The target is a HYDIN/VesB/CFA65-like Ig-like domain-containing protein from Bacteriovoracaceae, and the sequence shown may be one domain of it. The binder is an antibody Fv made of two chains, VH and VL. Every structure and every binding outcome below is computed by a structure prediction model; nothing has been measured in the lab.

Target sequence: MKKLLLACSLLLSLPVFAKTNVQGNIELSSEKGVERHYYHFGVQRVHSYSSIAYRVTNTGTTPLNMIRATIGGTNYGASTNCRTLQPGERCSFRIDYRPFFEGYHTGRFTLSFDQDSHIVVDVSGQAVR

Starting binder, VH and VL: VH: QVQLVQSGAEVKKPGASVKVSCKASGYTFTRHIMHWVRQAPGQGLEWIGKIIPYDDETHFNQKFEDRATLTVDRSTSTVYMELSSLRSEDTAVYYCAKASFLYLDYWGQGTTVTVSS VL: DIQMTQSPSSLSASVGDRVTITCRTSGNINKRLAWYQQKPGKAPKLLIYNASMLRDAVPSRFSGSGSGTDYTLTISSLQPEDFATYYCQHDTYTTMTFGGGTKVEIK

Computed backbone of the complex, before any changes:
């Protein structure tokens, strides 16, 4: 059972959530500019693997065509099945964190569609040995 | 702009060693893993190993583990690959390649190493 | 270690054809796969990373797909400049592996 972090006090002793995929929904249309999101992967061991995923829904009335997707930050990867989104269609993307060395690490995922519609996810993580 | 510039071609006899350099520019050298990959004439790509310039951690293809050495000079942003006890089978083009995440997004121009008697 | 079986080893096709190259892995790699193009005498170039992410400046006729142990590179309409050898690649963090390559020849 997952409430938005409302049950956080019951789950505070479970660091496993730092490595569990957290799924959110992003609604996109030609009338929106930039959808900006943030995610902190928490404290992770060097060489560990953590992922998050987002669902994207075209809530507008025109097709959205993906122009490009990029991932920045050496410790971060991403994958997506987003291409053309007809009205009401969904796609998804995933951001992976695998720290190769200790320290504080930032990254940015950008997913751009035509009609000046964009999604930006800024991510961070702290790696320890 | 990212650039990897390798040292020039080498001709060696069997039993010798070769040391190839790879000078990096256009990115933060210590924040990206450097890999070495070789390609024998008419053959596919063969991974040799990698070095993490941040802390000198290395990993090698088991085939090369006892003959290959990777080092860095952080002051010049240069990686060195040394392969010892050369055999004719080591004749190949040797590439350095910069990683982003798990993938090799920029490659050096290649260094031809010829091992012949 | 993950074994990478790439097929076919070579193929010939005409300009405009749809070309599909496959890479099969010995274990689930969860889309951590890249595709490279190499032309004679040149270093390889990264085309696709994380199975489906197209690198900047790579033509949109190239696409990648797959999950688990089965991955494909597709060229939707082959062009004369697509003559090259293509490689898949995976990295387990301690070991990087390339597929055997697929040579694409234009008829």
């Amino acid at each position: 059972m997952k409430k938005l972090l409302l049950a956080c006090s019951l789950l505070l002793s479970l660091p496993v959530f730092a490595k569990t995929n957290v799924q959110g929904n992003i609604e996109l249309s030609s009338e929106k500019g930039v959808e900006r999101h943030y995610y902190h992967f928490g404290v992770q061991r060097v060489h560990s693997y953590s992922s998050i995923a987002y669902r994207v829904t075209n809530t507008g009335t025109t097709p959205l065509n993906m122009i490009r997707a990029t991932i920045g930050g050496t410790n971060y990867g991403a994958s997506t099945n987003c291409r053309t989104l007809q009205p009401g269609e969904r796609c998804s993307f995933r951001i992976d964190y695998r720290p190769f060395f200790e320290g504080y690490h930032t990254g940015r995922f950008t997913l751009s569609f035509d009609q000046d519609s964009h999604i930006v996810v800024d991510v961070s993580g702290q790696a320890v040995r | 702009q990212v650039q990897l510039v390798q040292s020039g071609a080498e001709v060696k006899k069997p039993g010798a060693s070769v040391k190839v350099s790879c000078k990096a520019s256009g990115y933060t050298f210590t924040r990206h893993i450097m890999h070495w990959v070789r390609q024998a004439p008419g053959q596919g790509l063969e991974w040799i190993g990698k070095i993490i310039p941040y802390d000198d951690e290395t990993h090698f293809n088991q085939k090369f583990e006892d003959r290959a050495t990777l080092t860095v000079d952080r002051s010049t942003s240069t990686v060195y690959m040394e392969l010892s006890s050369l055999r004719s089978e080591d004749t190949a083009v040797y590439y350095c390649a910069k990683a982003s995440f798990l993938y090799l997004d920029y490659w050096g121009q290649g260094t031809t190493v010829t091992v012949s008697s | 270690d993950i074994q990478m079986t790439q097929s076919p080893s070579s193929l010939s096709a005409s300009v405009g054809d749809r070309v599909t190259i496959t890479c099969r892995t010995s274990g689930n790699i969860n889309k951590r796969l890249a595709w490279y193009q190499q032309k004679p005498g040149k270093a390889p170039k990264l085309l696709i990373y994380n199975a489906s992410m197209l690198r900047d400046a790579v033509p949109s006729r190239f696409s990648g797909s797959g999950s688990g142990t089965d991955y494909t590179l597709t060229i939707s309409s082959l062009q004369p400049e697509d003559f090259a050898t293509y490689y898949c690649q995976h990295d387990t963090y301690t070991t990087m592996t390339f597929g055997g390559g697929t040579k694409v020849e234009i008829k």

Numbering runs sequentially along each chain as shown, so it does not follow an antibody numbering scheme.

The site on the target combines strands and loops. One strand offers R68, A69, T70 and I71, and beside it in the interface lies a run of mostly small residues from Y76 to T80. Loops contribute H47, Y49, T74 and the aromatic pair F100 and F101. Arginines are scattered throughout (R68, R94, R98, R129), with D96 and E102 as acidic exceptions.

In the starting model, VH covers the aromatic loop. R31 and Y54 rest against target F101, I33 against target F100, and D55 forms a salt bridge with target R129. VH F101, in CDR-H3, shares a backbone-to-backbone H-bond with target T74. VL covers the strands: N30 bonds to target R94, N50 and M53 sit over A78 and S79, and D56 pairs with R68.

Each candidate below changes one residue of the current lead, which at first is the starting binder.

**Candidate 1: D55Y in VH**

The mutation D55Y replaces a small acid in CDR-H2 with a large aromatic residue. Predicted binding is improved, and Y55 is carried forward in the new current lead. D55 makes a salt bridge with target R129. Y55 gives that up but lies against both F101 and R129 of the target, and its side chain H-bonds to the backbone of E102. A likely reason is that a broad, polar-tipped ring uses this surface more fully than a single charge pair does. The gain comes even though VH L102 loses its contact with target F100.

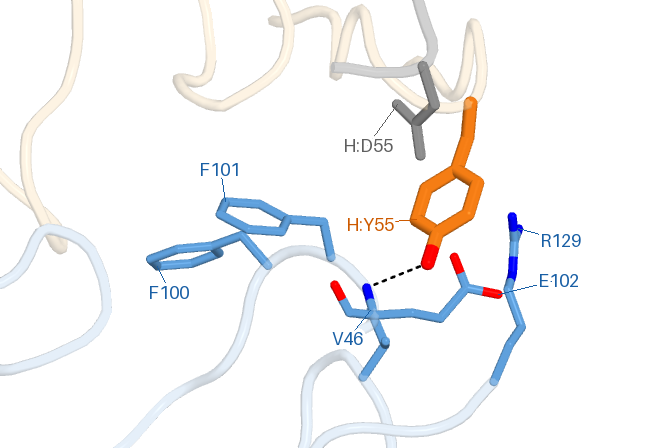
VH D55Y in close-up, with the old side chain in gray, the new one in orange and target residues V46, F100, F101, E102 and R129 in blue. The close-ups each come from a single predicted structure, whose polar contacts are dashed; the discussion ignores those that don't recur across predictions.

**Candidate 2: Y54N in VH**

Next door in CDR-H2, the mutation Y54N swaps an aromatic residue for a short polar one. The candidate is predicted to bind far more weakly, so Y54 stays. In the current lead, Y54 rests against target F101 and H-bonds to E102. With N54, the model finds no placement it trusts. Asparagine is polar but small and has no ring, so it probably cannot replace the cover that tyrosine gives F101.

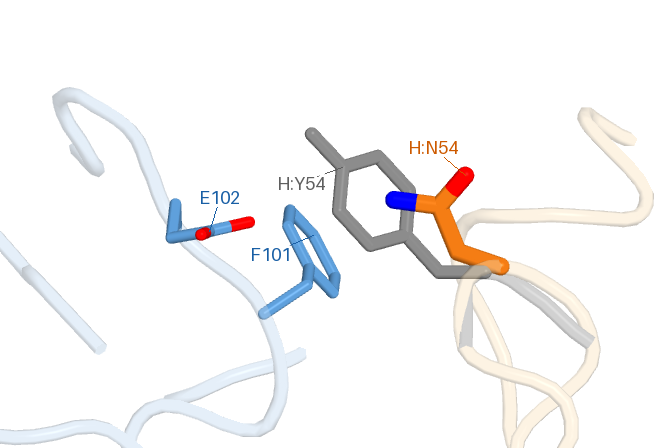
VH Y54N laid onto the earlier design's pose, with target residues F101 and E102.

**Candidate 3: Y93W in VL**

In CDR-L3, the mutation Y93W exchanges one aromatic residue for a larger one. Predicted binding is essentially unchanged, and the current lead keeps Y93. Both side chains lie against H47, R98 and F100 of the target. Tryptophan loses the H-bond that tyrosine makes to H47, and the backbone bond between VH F101 and target T74 also disappears from the model. The shared aromatic contact may be what holds the prediction level.

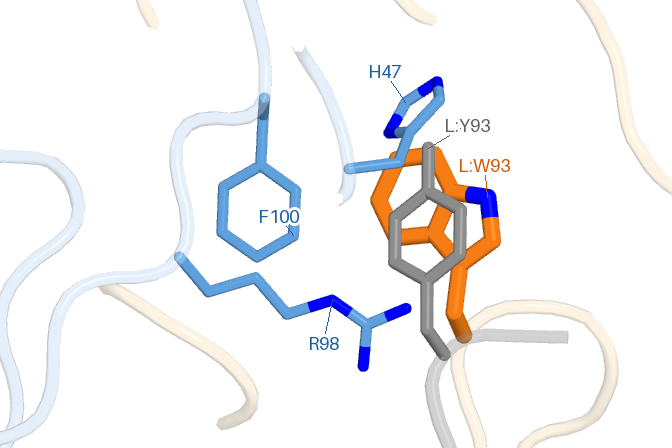
VL Y93W in close-up, with target residues H47, R98 and F100.

**Candidate 4: Y49N in VL**

The mutation Y49N falls in the VL framework, outside the CDRs. It leaves predicted binding about where it was, and Y49 is retained. The tyrosine lies against target I71, while the shorter asparagine hardly reaches it. Elsewhere, VH L102 regains its contact with target F100 and VH E57 loses its H-bond to H47. The I71 contact made by Y49 therefore seems to carry little weight in the prediction.

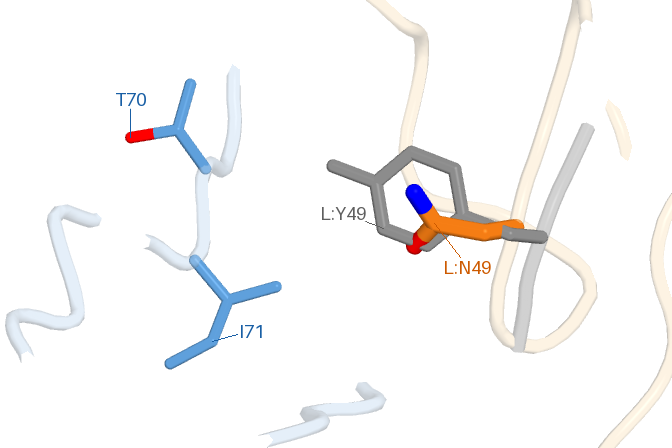
VL Y49N in close-up, with target residues T70 and I71.

**Candidate 5: R31L in VH**

In CDR-H1, the mutation R31L replaces a long, charged side chain with a shorter, greasy one. This candidate scores far below the current lead, and R31 remains. R31 lies along target F101; for L31 the model offers no dependable position. Leucine lacks arginine's length and charge, but the single listed contact does not explain so large a drop.

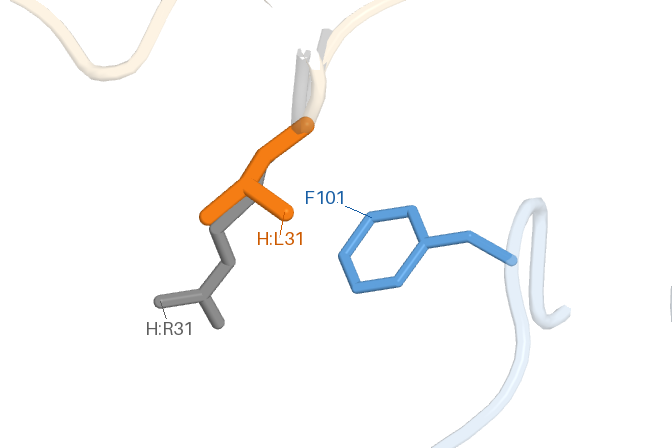
VH R31L laid onto the earlier design's pose, with target residue F101.

**Candidate 6: D56N in VL**

The mutation D56N removes a negative charge from CDR-L2 while nearly preserving the side chain's size. Predicted binding holds steady, and D56 stays in the current lead. The aspartate forms a salt bridge with target R68; the neutral asparagine makes only slight contact there. VH L102 again gains contact with target F100, and VH E57 again loses its bond to H47. On this evidence, the salt bridge is not essential to the predicted interface.

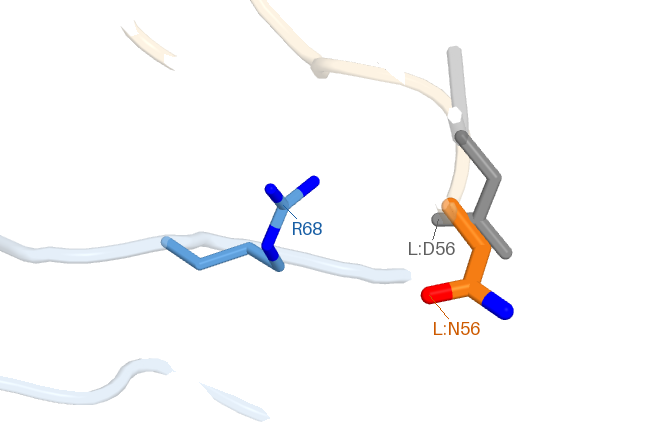
VL D56N in close-up, with target residue R68.

**Candidate 7: Y55M in VH**

Position 55 of VH comes up again, now with the mutation Y55M. The candidate is predicted to bind far more weakly, and Y55 is kept. The tyrosine touches target F101 and R129 and H-bonds to the backbone of E102, whereas M55 has no reliably modelled position. Methionine is flexible and greasy but has neither a ring nor a hydroxyl, which plausibly costs it both kinds of contact.

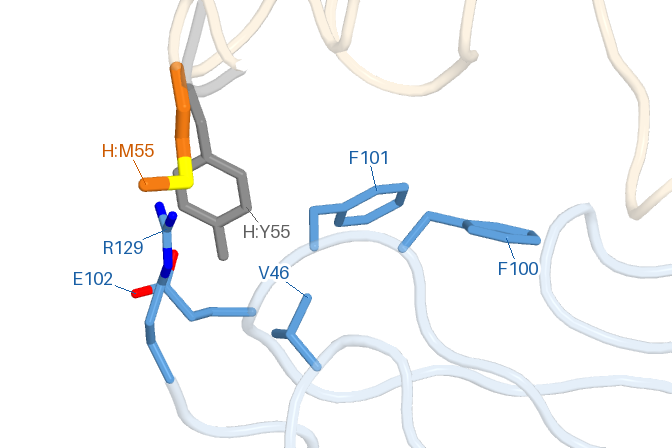
VH Y55M laid onto the earlier design's pose, with target residues V46, F100, F101, E102 and R129.

**Candidate 8: Y55R in VH**

The mutation Y55R tests a long, positively charged side chain at the same place. It scores far below the current lead, so Y55 again remains. The contacts to F101, R129 and the E102 backbone are no longer modelled with confidence. Arginine can H-bond, but it brings a positive charge close to target R129, and that repulsion may be part of the problem.

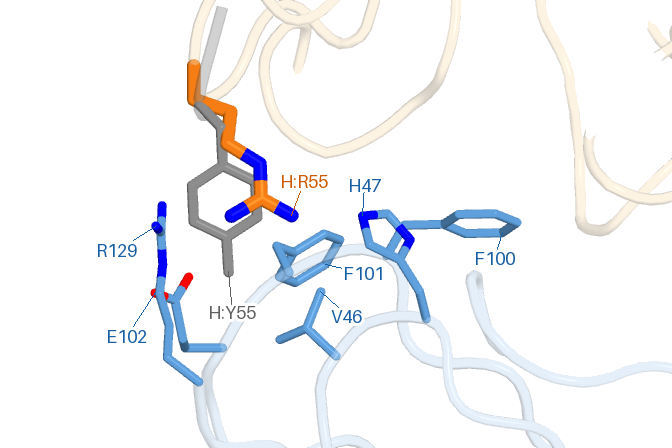
VH Y55R in close-up, with target residues V46, H47, F100, F101, E102 and R129.

**Candidate 9: I33W in VH**

In CDR-H1, the mutation I33W puts a much bulkier side chain where isoleucine touches target F100. Predicted binding is greatly reduced, and I33 stays. No trustworthy contact is modelled for W33. Both residues are hydrophobic, so size is the obvious difference; tryptophan may simply be too big for the space.

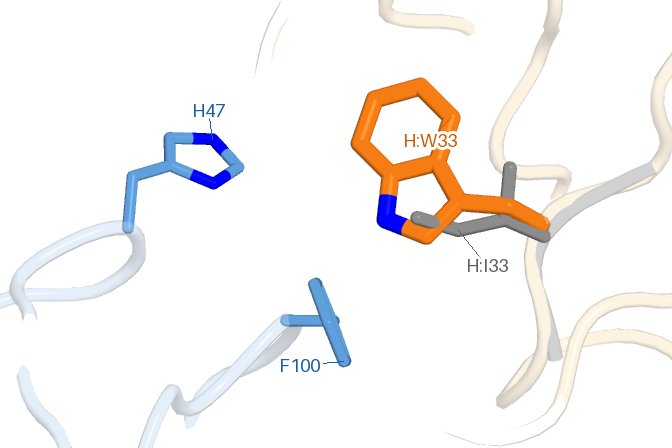
VH I33W laid onto the earlier design's pose, with target residues H47 and F100.

**Candidate 10: N30L in VL**

The mutation N30L turns a polar CDR-L1 residue into a greasy one. The candidate is predicted to bind far more weakly, and N30 is retained. N30 H-bonds to target R94 through both its backbone and its side chain. Leucine's side chain cannot H-bond and offers a charged arginine little in exchange, which fits the loss of a confident placement here.

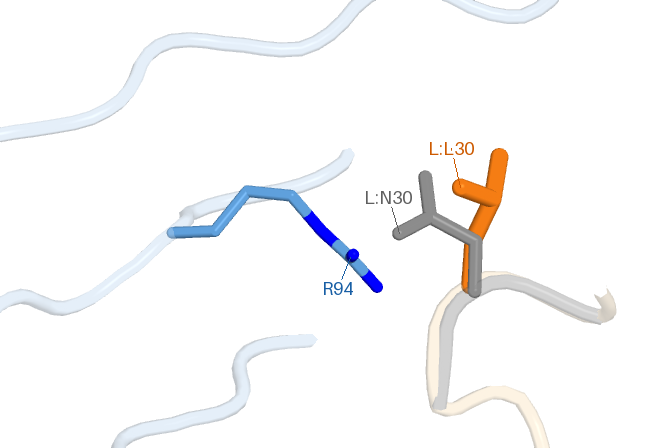
VL N30L laid onto the earlier design's pose, with target residue R94.

**Candidate 11: N50V in VL**

In CDR-L2, the mutation N50V also trades a polar side chain for a hydrophobic one. It scores far below the current lead, leaving N50 in place. The asparagine side chain H-bonds to the backbone of target A78 and rests against that residue. Valine can touch A78 but cannot form the bond, a likely reason that the model loses its certainty.

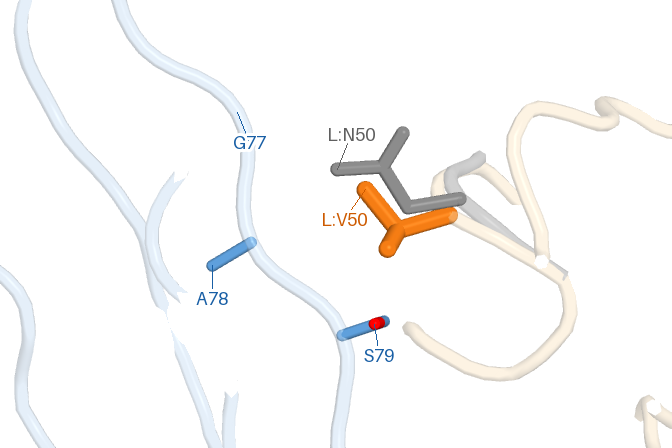
VL N50V laid onto the earlier design's pose, with target residues G77, A78 and S79.

**Candidate 12: F101W in VH**

The mutation F101W enlarges an aromatic side chain in CDR-H3. Predicted binding is reduced, though less severely than in the steepest drops above, and F101 stays. VH F101 lies among N75, Y76, G77 and D96 of the target, with its backbone bonded to that of T74. For W101 the model commits to no clear arrangement. The extra bulk may not fit in such close surroundings.

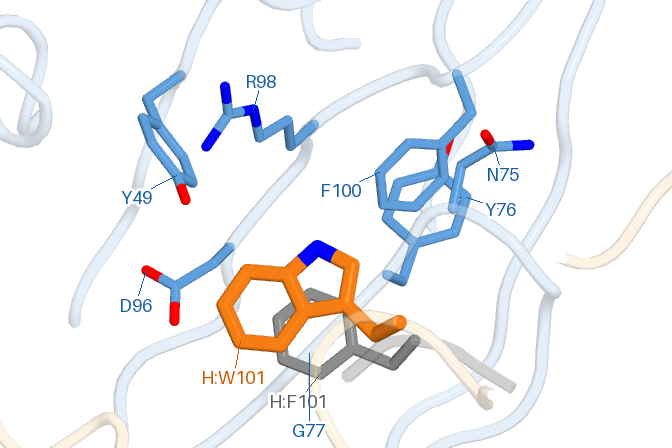
VH F101W in close-up, with target residues Y49, N75, Y76, G77, D96, R98 and F100.

**Candidate 13: R32W in VL**

In CDR-L1, the mutation R32W replaces a positive charge with a large aromatic side chain. Predicted binding is improved by a wide margin, and W32 joins Y55 in the new current lead. R32 touches and H-bonds to target Y49 but sits near R94, which carries the same charge. W32 keeps the Y49 contact, adds contact and an H-bond to D96, and removes the like-charge clash. That combination is a reasonable explanation, although neighbors shift too: VL N50 gains a bond to D96, while VH E57 loses its bond to H47.

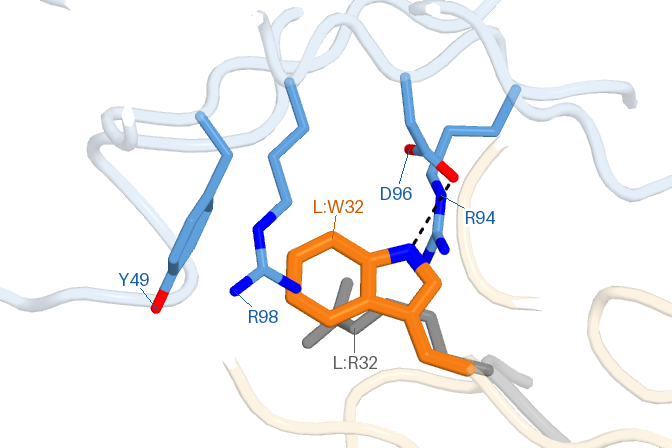
VL R32W in close-up, with target residues Y49, R94, D96 and R98.

**Candidate 14: N50T in VL**

The mutation N50T returns to VL position 50 with a small side chain that is still polar. Predicted binding is unchanged, and the current lead keeps N50. Threonine preserves the side-chain H-bond to the A78 backbone and the contact with A78. It adds S79 and loses the bond to D96. Threonine is close to valine in size, so the contrast with N50V suggests that the ability to H-bond is what matters here.

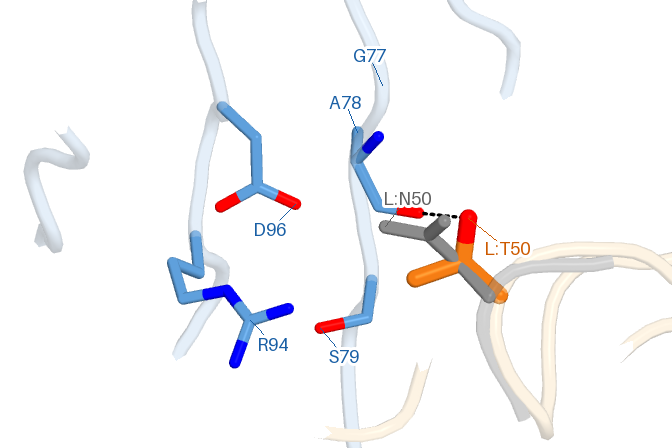
VL N50T in close-up, with target residues G77, A78, S79, R94 and D96.

**Candidate 15: T92D in VL**

In CDR-L3, the mutation T92D introduces a negative charge near target R98. The candidate scores level with the current lead, and T92 stays. T92 makes only marginal contact with R98, while D92 H-bonds to it through its backbone. The listed bond is therefore not one made by the new acidic group. VL W32 also loses its contact with D96, which may offset any benefit.

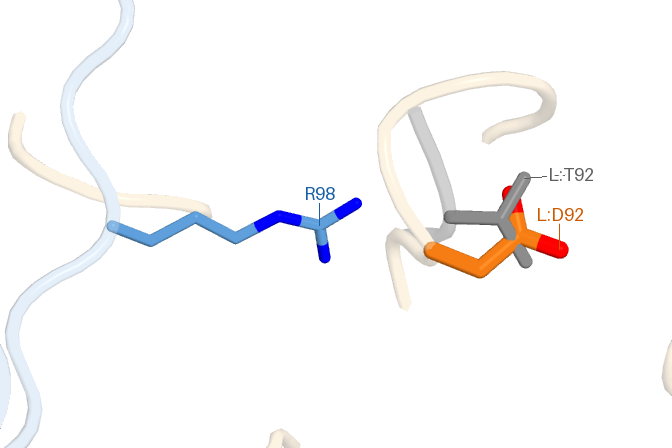
VL T92D in close-up, with target residue R98.

**Candidate 16: M53F in VL**

The mutation M53F puts an aromatic ring in place of a flexible side chain in CDR-L2. Predicted binding is improved, and F53 is carried forward with Y55 and W32. M53 already touches A69, T70, A78 and S79 of the target. F53 keeps all four and extends to I71, T80 and F109, so broader hydrophobic cover is the likely reason. Surrounding contacts change as well: VH E57 regains its bond to H47, and VL N50 loses its bond to D96.

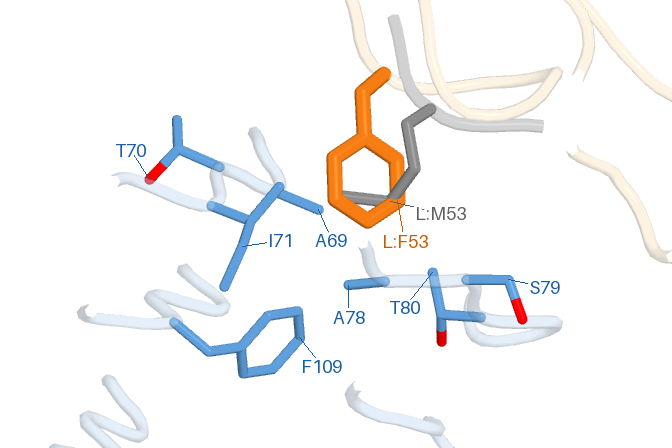
VL M53F in close-up, with target residues A69, T70, I71, A78, S79, T80 and F109.

**What this target wants from a binder**

The best design overall carries D55Y in VH with R32W and M53F in VL. Its predicted binding is far better than the starting binder's, and its interface is modelled with confidence.

Final binder, VH and VL: VH: QVQLVQSGAEVKKPGASVKVSCKASGYTFTRHIMHWVRQAPGQGLEWIGKIIPYYDETHFNQKFEDRATLTVDRSTSTVYMELSSLRSEDTAVYYCAKASFLYLDYWGQGTTVTVSS VL: DIQMTQSPSSLSASVGDRVTITCRTSGNINKWLAWYQQKPGKAPKLLIYNASFLRDAVPSRFSGSGSGTDYTLTISSLQPEDFATYYCQHDTYTTMTFGGGTKVEIK

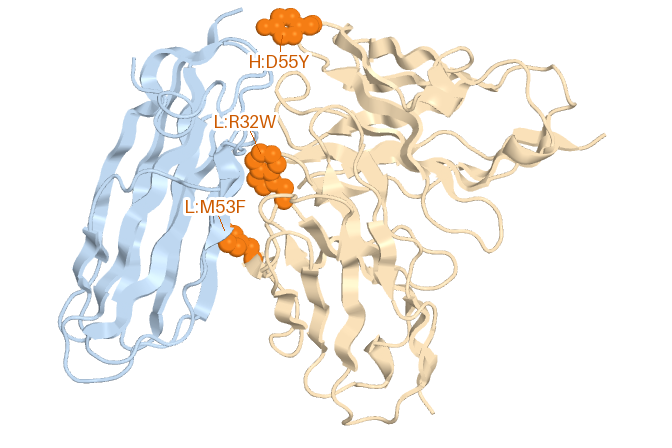
The whole final complex, with the target in pale blue, the binder in pale orange and the side chains that differ from the start as orange spheres.

The predictions favor aromatic side chains at several points. Around target F101, E102 and R129, they favor tyrosine at VH 54 and 55. At 55, neither a greasy methionine nor a charged arginine substitutes for it. At VL 32, tryptophan suits the space between Y49 and D96 better than an arginine close to R94. At VL 53, phenylalanine spreads well over the strand surface from A69 to F109.

Bigger is not always better, however. Tryptophan is disfavored at VH 33, where isoleucine meets F100, and at VH 101, where phenylalanine sits among N75, Y76 and G77. At VL 93 it merely matches tyrosine.

Polar side chains are favored where they H-bond. VL 50 accepts asparagine or threonine over the A78 backbone but not valine, and VL 30 favors asparagine over leucine beside R94. VH 31 favors arginine over leucine, for reasons the contacts leave unclear.

Some contacts look dispensable. Losing the VL D56 salt bridge with R68, or most of the VL Y49 contact with I71, leaves predicted binding about level. For this target, the predictions favor well-fitted aromatic cover and well-placed H-bonds, while warning against greasy replacements at bonding positions, excess bulk in tight spots and positive charge beside the target's arginines.